# Mutating an antibody Fv against stage VI sporulation protein F

The target was stage VI sporulation protein F from Paenibacillaceae.

Target sequence: MRYVEYGISPELVQAVKERLKDPGLREQVKAMLQGVTKEHLQHPAAIRQLIASVSYVIDIAIDEQQTASITQFVLDQKIDPNNMFHLIKLWGMFR

Starting Fv, with heavy and light chains each numbered sequentially: VH: QVQLQESGPGLVKPSETLSLTCAVSGYSISDAFMLGWIRQPPGKGLEWIGSIIPFGFTFYNPSLKSRVTISVDTSKNQFSLKLSSVTAADTAVYYCAGMYDDLLALDNWGQGTLVTVSS VL: QSVLTQPPSVSAAPGQKVTISCSGSSSNTDIYYVSWYQQLPGTAPKLLIYDNNKRPSGIPDRFSGSKSGTSATLGITGLQTGDEADYYCGTTDSSNSLVFGGGTKLEIK

In silico complex, binder last:
């Protein structure tokens, strides 16, 4: 499954990856993701709020079209953040 | 070729901390999809201890979680296990293992090292 | 924590075939990937099957895997004396644990 098919910009993905090379920003994002549940990742409003929070921390603007595309992608992946194989697969899509 | 090799003390006293290191050659551990520790008590089956995946998230066996720490040293291409407050029940062969290919399975294993917990 | 149940042992003659079952508790293995490992006496486990039915490079096609519901099966055909080993299934359960079956000893008689 490829994120480009959802309209998610490869340029945005690359920009996020570059920002997250900073260990300090990586730890901040990791801390923000603590407590995120499978249920949060099946609720569009919760996903949108998470996107906004990450966007603020890494200082990358994410417009409404990209927010909608990322939201639908996350919904479709049916991510269980307590299942490490789900997270490994997600990582593999973006590396 | 990829190789994993466990090292550490083979004998640990009760109540002390078991500490093992896995040295990896043939690839950078920063590229691994998962790095993990598995143990096998003599004559018994495999038990997953815990894993670390990209972004540094750790996952631990709930029965061991309060006593386990897994860490990575990318500069040495090594990862480590610490298991605190050991008892005789922690006597086992300890394996490090990894997922360095996208197979969603442990595709490379160390040879294992026996750790005995005894007075 | 989920339990993966395997028969303690199976036996067959050289050249025959055998299946080894791996059964999960009712809910947890339906959505997770099953792997199979061979452990020859005195050695570390080796990956035989991943993603329920796929073989890594170097594993002959006489080893096969399948999954249905909460159950998985390893098939071995054309049995050789070198196949005498312990076999483990593995998967991820909903409590974020990597879970192994209890192991099945294959005896070649």
């Amino acid at each position: 499954m490829r994120y480009v098919e959802y309209g998610i910009s490869p340029e945005l993905v690359q920009a996020v990856k570059e920002r997250l090379k900073d260990p300090g920003l990586r730890e901040q994002v990791k801390a923000m993701l603590q407590g995120v549940t499978k249920e949060h990742l099946q609720h569009p409003a919760a996903i949108r709020q998470l996107i906004a929070s990450v966007s603020y921390v890494i200082d990358i603007a994410i417009d409404e079209q990209q927010t909608a595309s990322i939201t639908q992608f996350v919904l479709d992946q049916k991510i269980d953040p307590n299942n490490m194989f789900h997270l490994i697969k997600l990582w593999g899509m973006f590396r | 070729q990829v190789q994993l090799q466990e090292s550490g003390p083979g004998l640990v006293k009760p109540s002390e901390t078991l500490s093992l290191t896995c040295a990896v050659s043939g690839y950078s551990i920063s590229d691994a999809f998962m790095l993990g520790w598995i143990r096998q008590p003599p004559g018994k089956g495999l038990e997953w201890i815990g894993s670390i995946i990209p972004f540094g998230f750790t996952f631990y066996n709930p029965s061991l979680k309060s006593r386990v720490t897994i860490s990575v040293d990318t500069s040495k291409n090594q990862f480590s296990l610490k298991l605190s407050s050991v008892t005789a029940a922690d006597t086992a062969v300890y394996y490090c293992a990894g997922m360095y290919d996208d197979l969603l399975a442990l595709d490379n294993w160390g040879q294992g090292t026996l750790v005995t917990v005894s007075s | 924590q989920s339990v993966l149940t395997q028969p303690p042992s199976v036996s067959a003659a050289p050249g025959q075939k055998v299946t080894i079952s791996c059964s999960g508790s009712s809910s947890n293995t339906d959505i997770y990937y099953v792997s199979w490992y061979q452990q020859l006496p005195g050695t570390a486990p080796k990956l035989l099957i991943y993603d329920n039915n796929k073989r890594p490079s170097g594993i002959p096609d006489r080893f096969s895997g399948s999954k249905s519901g909460t159950s998985a099966t390893l098939g071995i055909t054309g049995l050789q004396t070198g196949d005498e080993a312990d076999y483990y299934c593995g998967t991820t359960d909903s409590s974020n644990s990597l879970v192994f079956g209890g192991g099945t000893k294959l005896e070649i008689k």

Every structure and outcome described here was predicted by computation, and none was measured.

## Heavy CDR-H1 and CDR-H2

The first variant, heavy G56N, was favored by the calculation over the starting design and became the parent, the design on which further mutations were made. Heavy Gly56 in CDR-H2 had formed a hydrogen bond to target Lys30 through its backbone, and asparagine kept that bond without adding a contact of its own. Elsewhere, light Asn96 came to rest against target Asn83. These contacts offered no clear explanation for the gain.

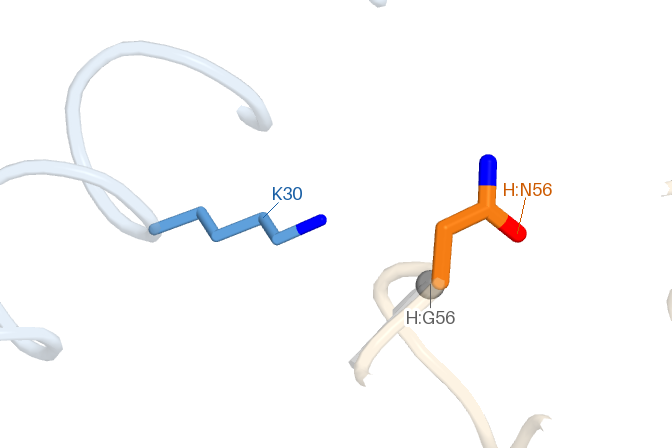
Heavy G56N beside target Lys30, with the old side chain in gray, the new one in orange and the target in blue. Each close-up shows one of several predicted models, with close polar atoms joined by dashes; only those that persist from model to model count as bonds in the text.

The calculation favored heavy F33V + light T92I, and both mutations were carried forward. Heavy Phe33 in CDR-H1 had stretched across target Ile88, Trp91, Gly92 and Arg95, whereas the smaller valine met only Ile88 and Trp91. In CDR-L3, light Thr92 had touched target Phe85, and isoleucine reached Met84 as well. Heavy Phe55, Phe57 and Asp102 also picked up target Leu33, Gln34 and Gly92, respectively, while heavy Met34 lost target Met84 and Ile88. Replacing a hydroxyl with hydrocarbon may have suited the nonpolar patch, and valine may have let neighboring loops settle closer, but neither mutation could be credited alone.

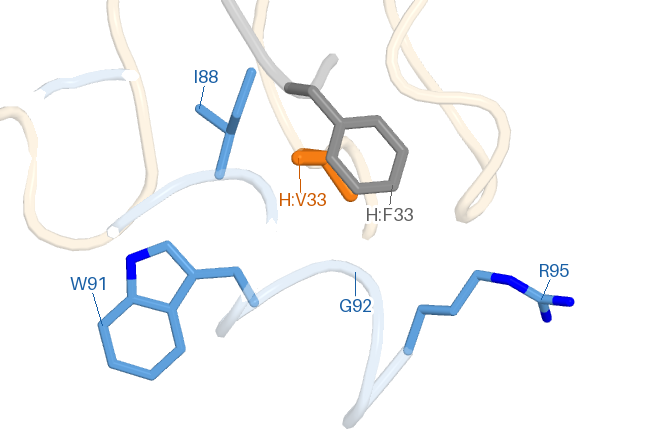
Heavy F33V with target Ile88, Trp91, Gly92 and Arg95.

Heavy V33Y + F59Y was strongly disfavored relative to the new parent and was dropped. Heavy Tyr33 reached target Gly92 and Arg95, as phenylalanine once had, and added a hydrogen bond to Arg95. Heavy Tyr59 stayed against target Met84. However, heavy Phe55 lost target Leu33 and Trp91, and heavy Phe57 lost Gln34. An attractive local bond had thus come with poorer packing in the next loop.

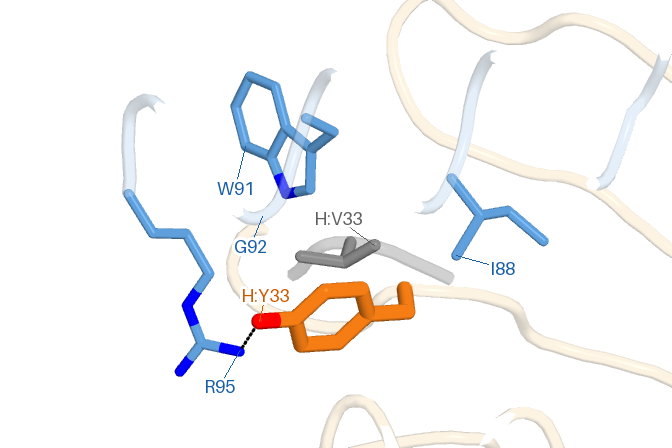
Heavy V33Y with target Ile88, Trp91, Gly92 and Arg95.

Heavy F59Y alone was neither favored nor disfavored, so the parent stayed. Either ring at this CDR-H2 position lay against target Met84, and heavy Met34 regained target Met84 and Ile88 to no net benefit. Since the added hydroxyl was tolerated, the preceding loss probably came from heavy V33Y, alone or through the pairing.

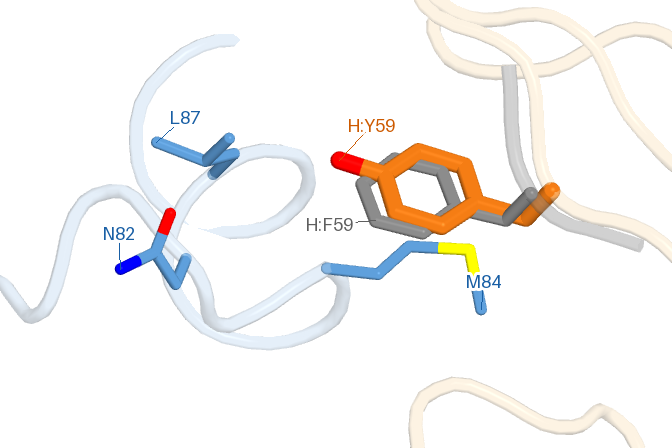
Heavy F59Y near target Asn82, Met84 and Leu87.

## Light CDR-L3 and heavy CDR-H3

The calculation strongly disfavored light I92E, and isoleucine was retained. Glutamate still touched target Phe85 but no longer reached Met84. Light Tyr32 also lost its hydrogen bond to target Asn83 and its contact with Phe85, although light Tyr33 gained a bond to target Lys89. A carboxylate is costly to remove from water, and the methionine and phenylalanine here probably offered little in return.

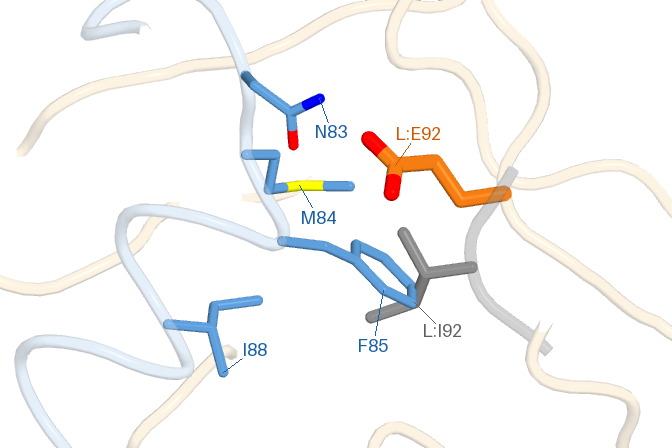
Light I92E with target Asn83, Met84, Phe85 and Ile88.

With heavy D101E, the calculation showed no preference, and the parent was kept. Heavy Asp101 in CDR-H3 had formed a salt bridge with target Arg95, while the longer glutamate only grazed that residue. The bridge apparently contributed little, as is common when water competes for both charges.

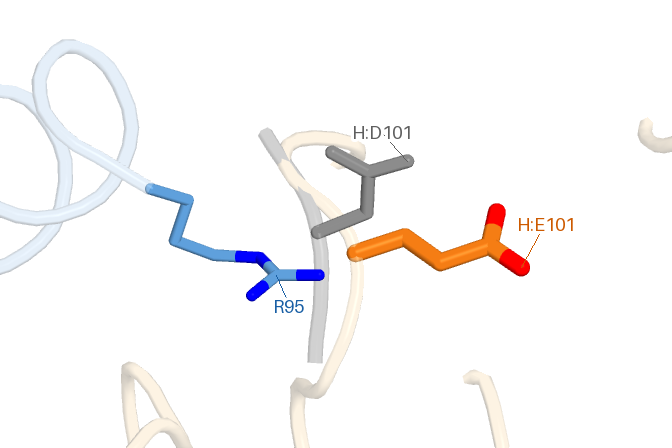
Heavy D101E beside target Arg95.

Heavy D102N + light S97E came out about level with the parent and was not adopted. Heavy Asn102 kept the aspartate's contact with target Gly92 and added a hydrogen bond to its backbone, which an amide can donate and a carboxylate cannot. Light residue 97 only skimmed target Met84, whether serine or glutamate. Taken together, the extra bond and the relocated charge brought no predicted advantage.

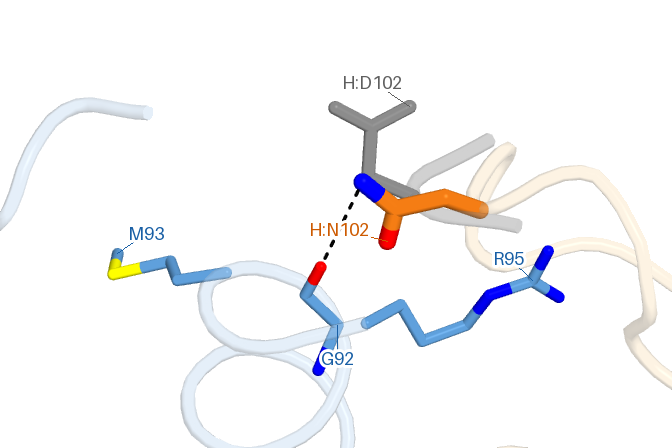
Heavy D102N with target Gly92, Met93 and Arg95.

Light L98D was disfavored by a wide margin and was discarded. Light Leu98 in CDR-L3 had made only glancing contact with target Met84, and aspartate made no lasting contact at all. Farther away, heavy Phe55 lost its backbone hydrogen bond to target Lys30, and heavy Phe57 and Asp102 parted from target Gln34 and Gly92, respectively. The leucine may have helped support the antibody's own loops, a role poorly suited to a short, charged side chain.

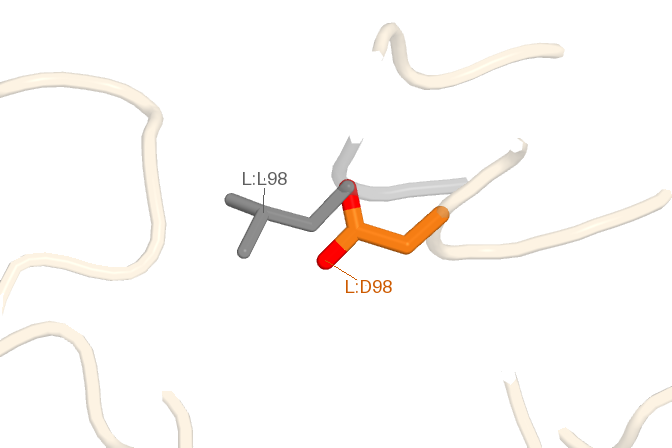
Light L98D, with no target residue near enough to be drawn.

Light L98M was favored no more and no less than the parent, which remained in place. Methionine brushed target Met84 just as leucine had. Its tolerance suggested that nonpolar character mattered more at this position than exact shape.

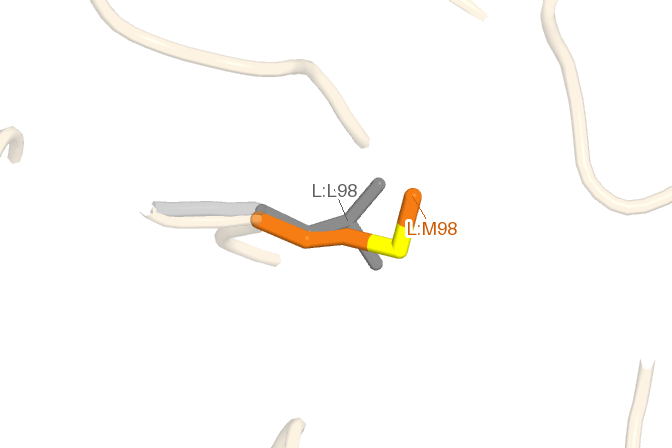
Light L98M, with no target residue close enough to appear.

The calculation heavily disfavored light N96L, so asparagine stayed. In the parent, light Asn96 in CDR-L3 hydrogen-bonded to the backbone of target Asn82 and Met84 while nestling against Asn83 and Met84. Leucine kept only the Asn83 contact. It is close to asparagine in size, but its side chain cannot form hydrogen bonds, which probably accounted for much of the loss.

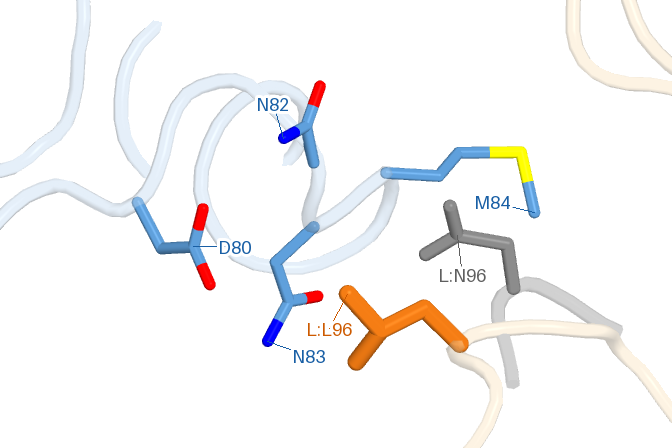
Light N96L with target Asp80, Asn82, Asn83 and Met84.

## The CDR-H2 tip and CDR-L3

Heavy F55M was disfavored by the calculation and was not carried forward. The parent's heavy Phe55 lay among target Leu20, Arg26, Val29, Lys30, Leu33 and Trp91, linking residues far apart in the sequence. Methionine preserved the contacts with Arg26, Val29 and Lys30, along with the backbone hydrogen bond to Lys30, but gave up Leu20, Leu33 and Trp91. A slender, flexible chain seemed unable to fill this largely hydrophobic site as a broad ring did.

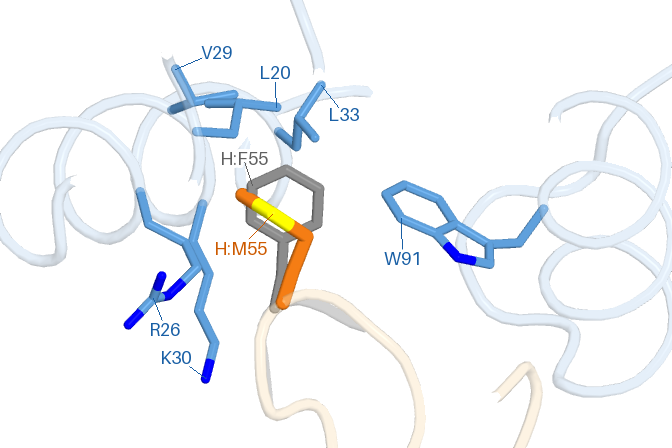
Heavy F55M among target Leu20, Arg26, Val29, Lys30, Leu33 and Trp91.

Light L98F drew no clear preference from the calculation, leaving the parent unchanged. Even this larger side chain only grazed target Met84. Leucine, methionine and phenylalanine had now fared alike while aspartate had not, consistent with a position that needed a hydrophobic residue but contributed little direct contact.

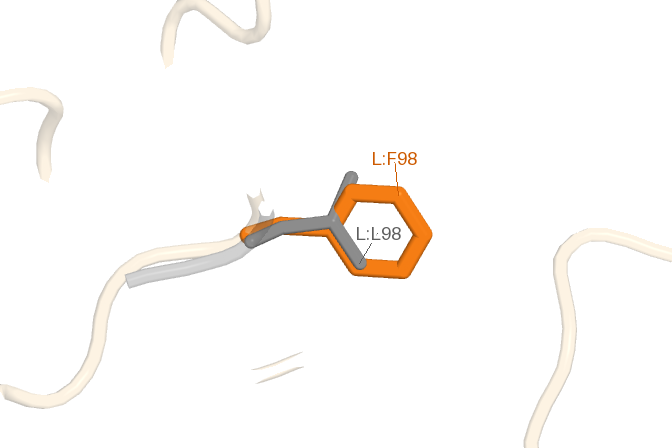
Light L98F, with no target residue within drawing range.

Heavy F55V was strongly disfavored, and phenylalanine was kept. Valine touched only target Trp91, losing all the ring's contacts from Leu20 to Leu33 as well as the backbone bond to Lys30. Neighboring heavy Phe57 also let go of target Lys30 and Gln34. New backbone hydrogen bonds from heavy Asp31 to target Arg95 and from heavy Ala32 to target Trp91 did not compensate. The decline from phenylalanine through methionine to valine suggested that this site required reach and surface area in addition to hydrophobicity.

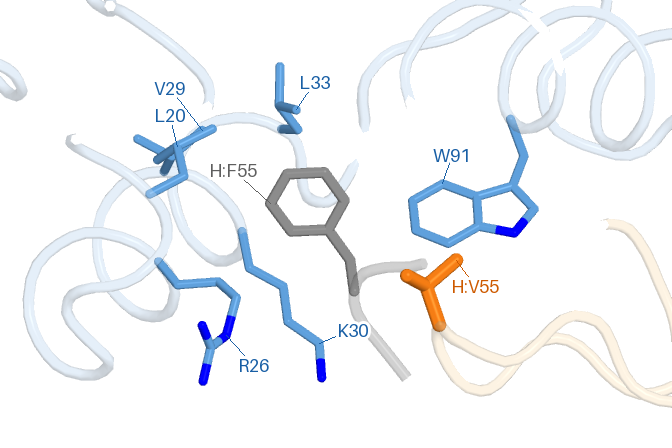
Heavy F55V among target Leu20, Arg26, Val29, Lys30, Leu33 and Trp91.

For heavy P54G, the calculation sharply disfavored the variant, and the parent stood. Heavy Pro54 had rested against target Trp91, whereas glycine only skimmed Trp91 and Arg26. Contacts shifted along the loop: heavy Phe55 lost its backbone bond to target Lys30, and heavy Phe57 exchanged target Lys30 and Gln34 for Leu87. Because proline restricts a backbone and glycine frees it, the proline probably helped position the nearby aromatic rings as well as supplying its own contact.

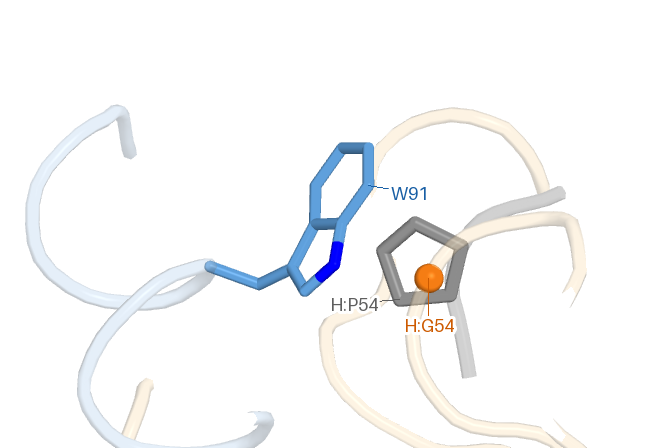
Heavy P54G beside target Trp91.

Light N96Q was strongly disfavored and was set aside. Glutamine touched target Asn82 and Asn83 but did not reproduce the hydrogen bonds to the backbone of Asn82 and Met84. Light Tyr32 also lost its bond to target Asn83. Leucine had offered a similar size without the amide, and glutamine offered the amide one methylene farther out. Together, they implied that this target loop needed the polar group at a particular distance.

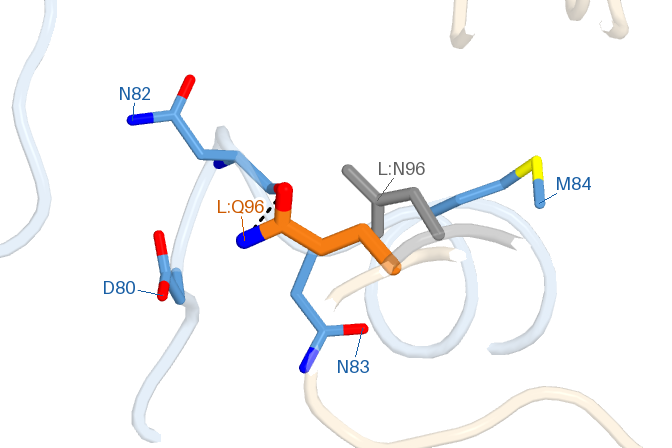
Light N96Q with target Asp80, Asn82, Asn83 and Met84.

## Heavy CDR-H1 and CDR-H3

Heavy S30L was favored by the calculation and became the parent. Heavy Ser30 in CDR-H1 had made no persistent contact with the target, but leucine reached target Lys21 and Arg26. Although lysine and arginine end in charged groups, their hydrocarbon stems can support a nonpolar side chain. The gain probably came from extending the interface onto that surface while leaving established contacts in place.

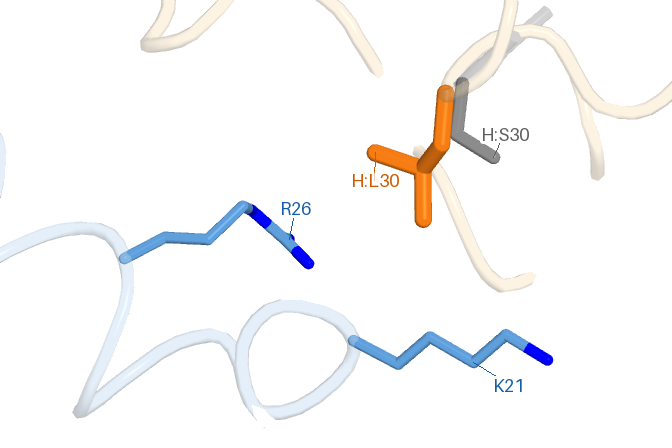
Heavy S30L with target Lys21 and Arg26.

Heavy D101E, made this time on the new parent, was neither favored nor disfavored and was not retained. Here heavy Asp101 had only a faint contact with target Arg95, and glutamate had none that persisted. The same result in both backgrounds suggested that this charge pair did little to hold the modelled complex together.

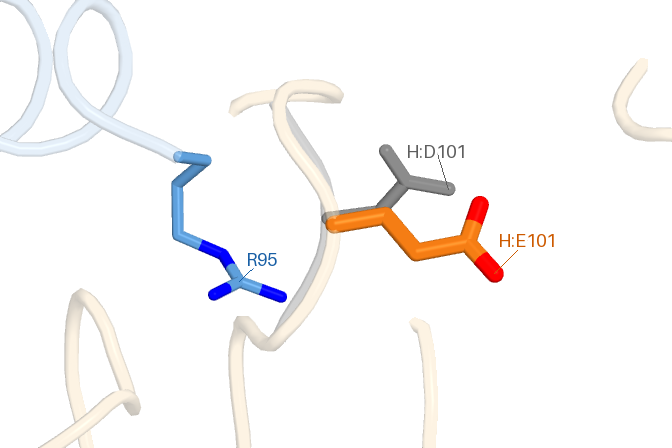
Heavy D101E near target Arg95.

## The assembled interface

The best design overall carried heavy S30L + F33V + G56N and light T92I. The calculation strongly favored it over the starting design, and its interface was predicted with confidence.

Final sequence: VH: QVQLQESGPGLVKPSETLSLTCAVSGYSILDAVMLGWIRQPPGKGLEWIGSIIPFNFTFYNPSLKSRVTISVDTSKNQFSLKLSSVTAADTAVYYCAGMYDDLLALDNWGQGTLVTVSS VL: QSVLTQPPSVSAAPGQKVTISCSGSSSNTDIYYVSWYQQLPGTAPKLLIYDNNKRPSGIPDRFSGSKSGTSATLGITGLQTGDEADYYCGTIDSSNSLVFGGGTKLEIK

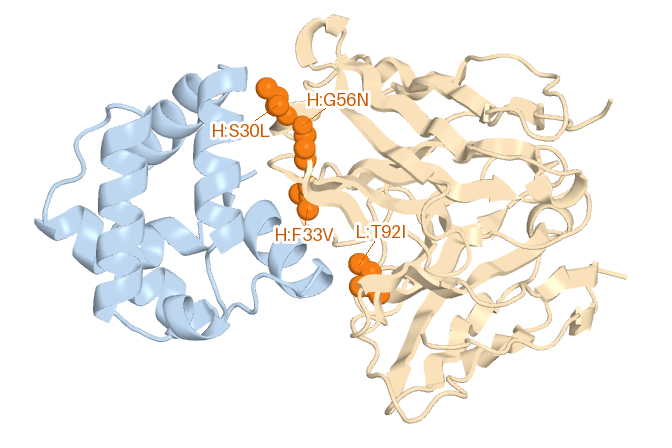
The whole final complex, with the target in pale blue, the binder in pale orange and the side chains that differ from the start as orange spheres.

Against this target, the predictions favored broad nonpolar packing supported by precisely placed hydrogen bonds. The site lined by target Leu20, Val29, Lys30, Leu33 and Trp91 was best served by a large aromatic ring at heavy 55, with a rigid proline at heavy 54. The surface around target Met84 and Phe85 called for a hydrophobic residue at light 92, and the backbone of Asn82 and Met84 for the short amide of light Asn96. A compact valine at heavy 33 was favored jointly with light Ile92. Leucine at heavy 30 extended the interface to target Lys21 and Arg26, while asparagine at heavy 56 was preferred for reasons the contacts left unclear. Heavy Phe57 and Leu104 and light Tyr32 also lined the interface, though they were never varied.

The predictions argued against negative charge at light 92 or 98, smaller side chains at heavy 55, glycine at heavy 54, removing or lengthening the amide side chain at light 96, and probably tyrosine at heavy 33. They left room for other large nonpolar residues at light 98 and for conservative changes at heavy 59, 101 and 102, none of which brought a computed gain.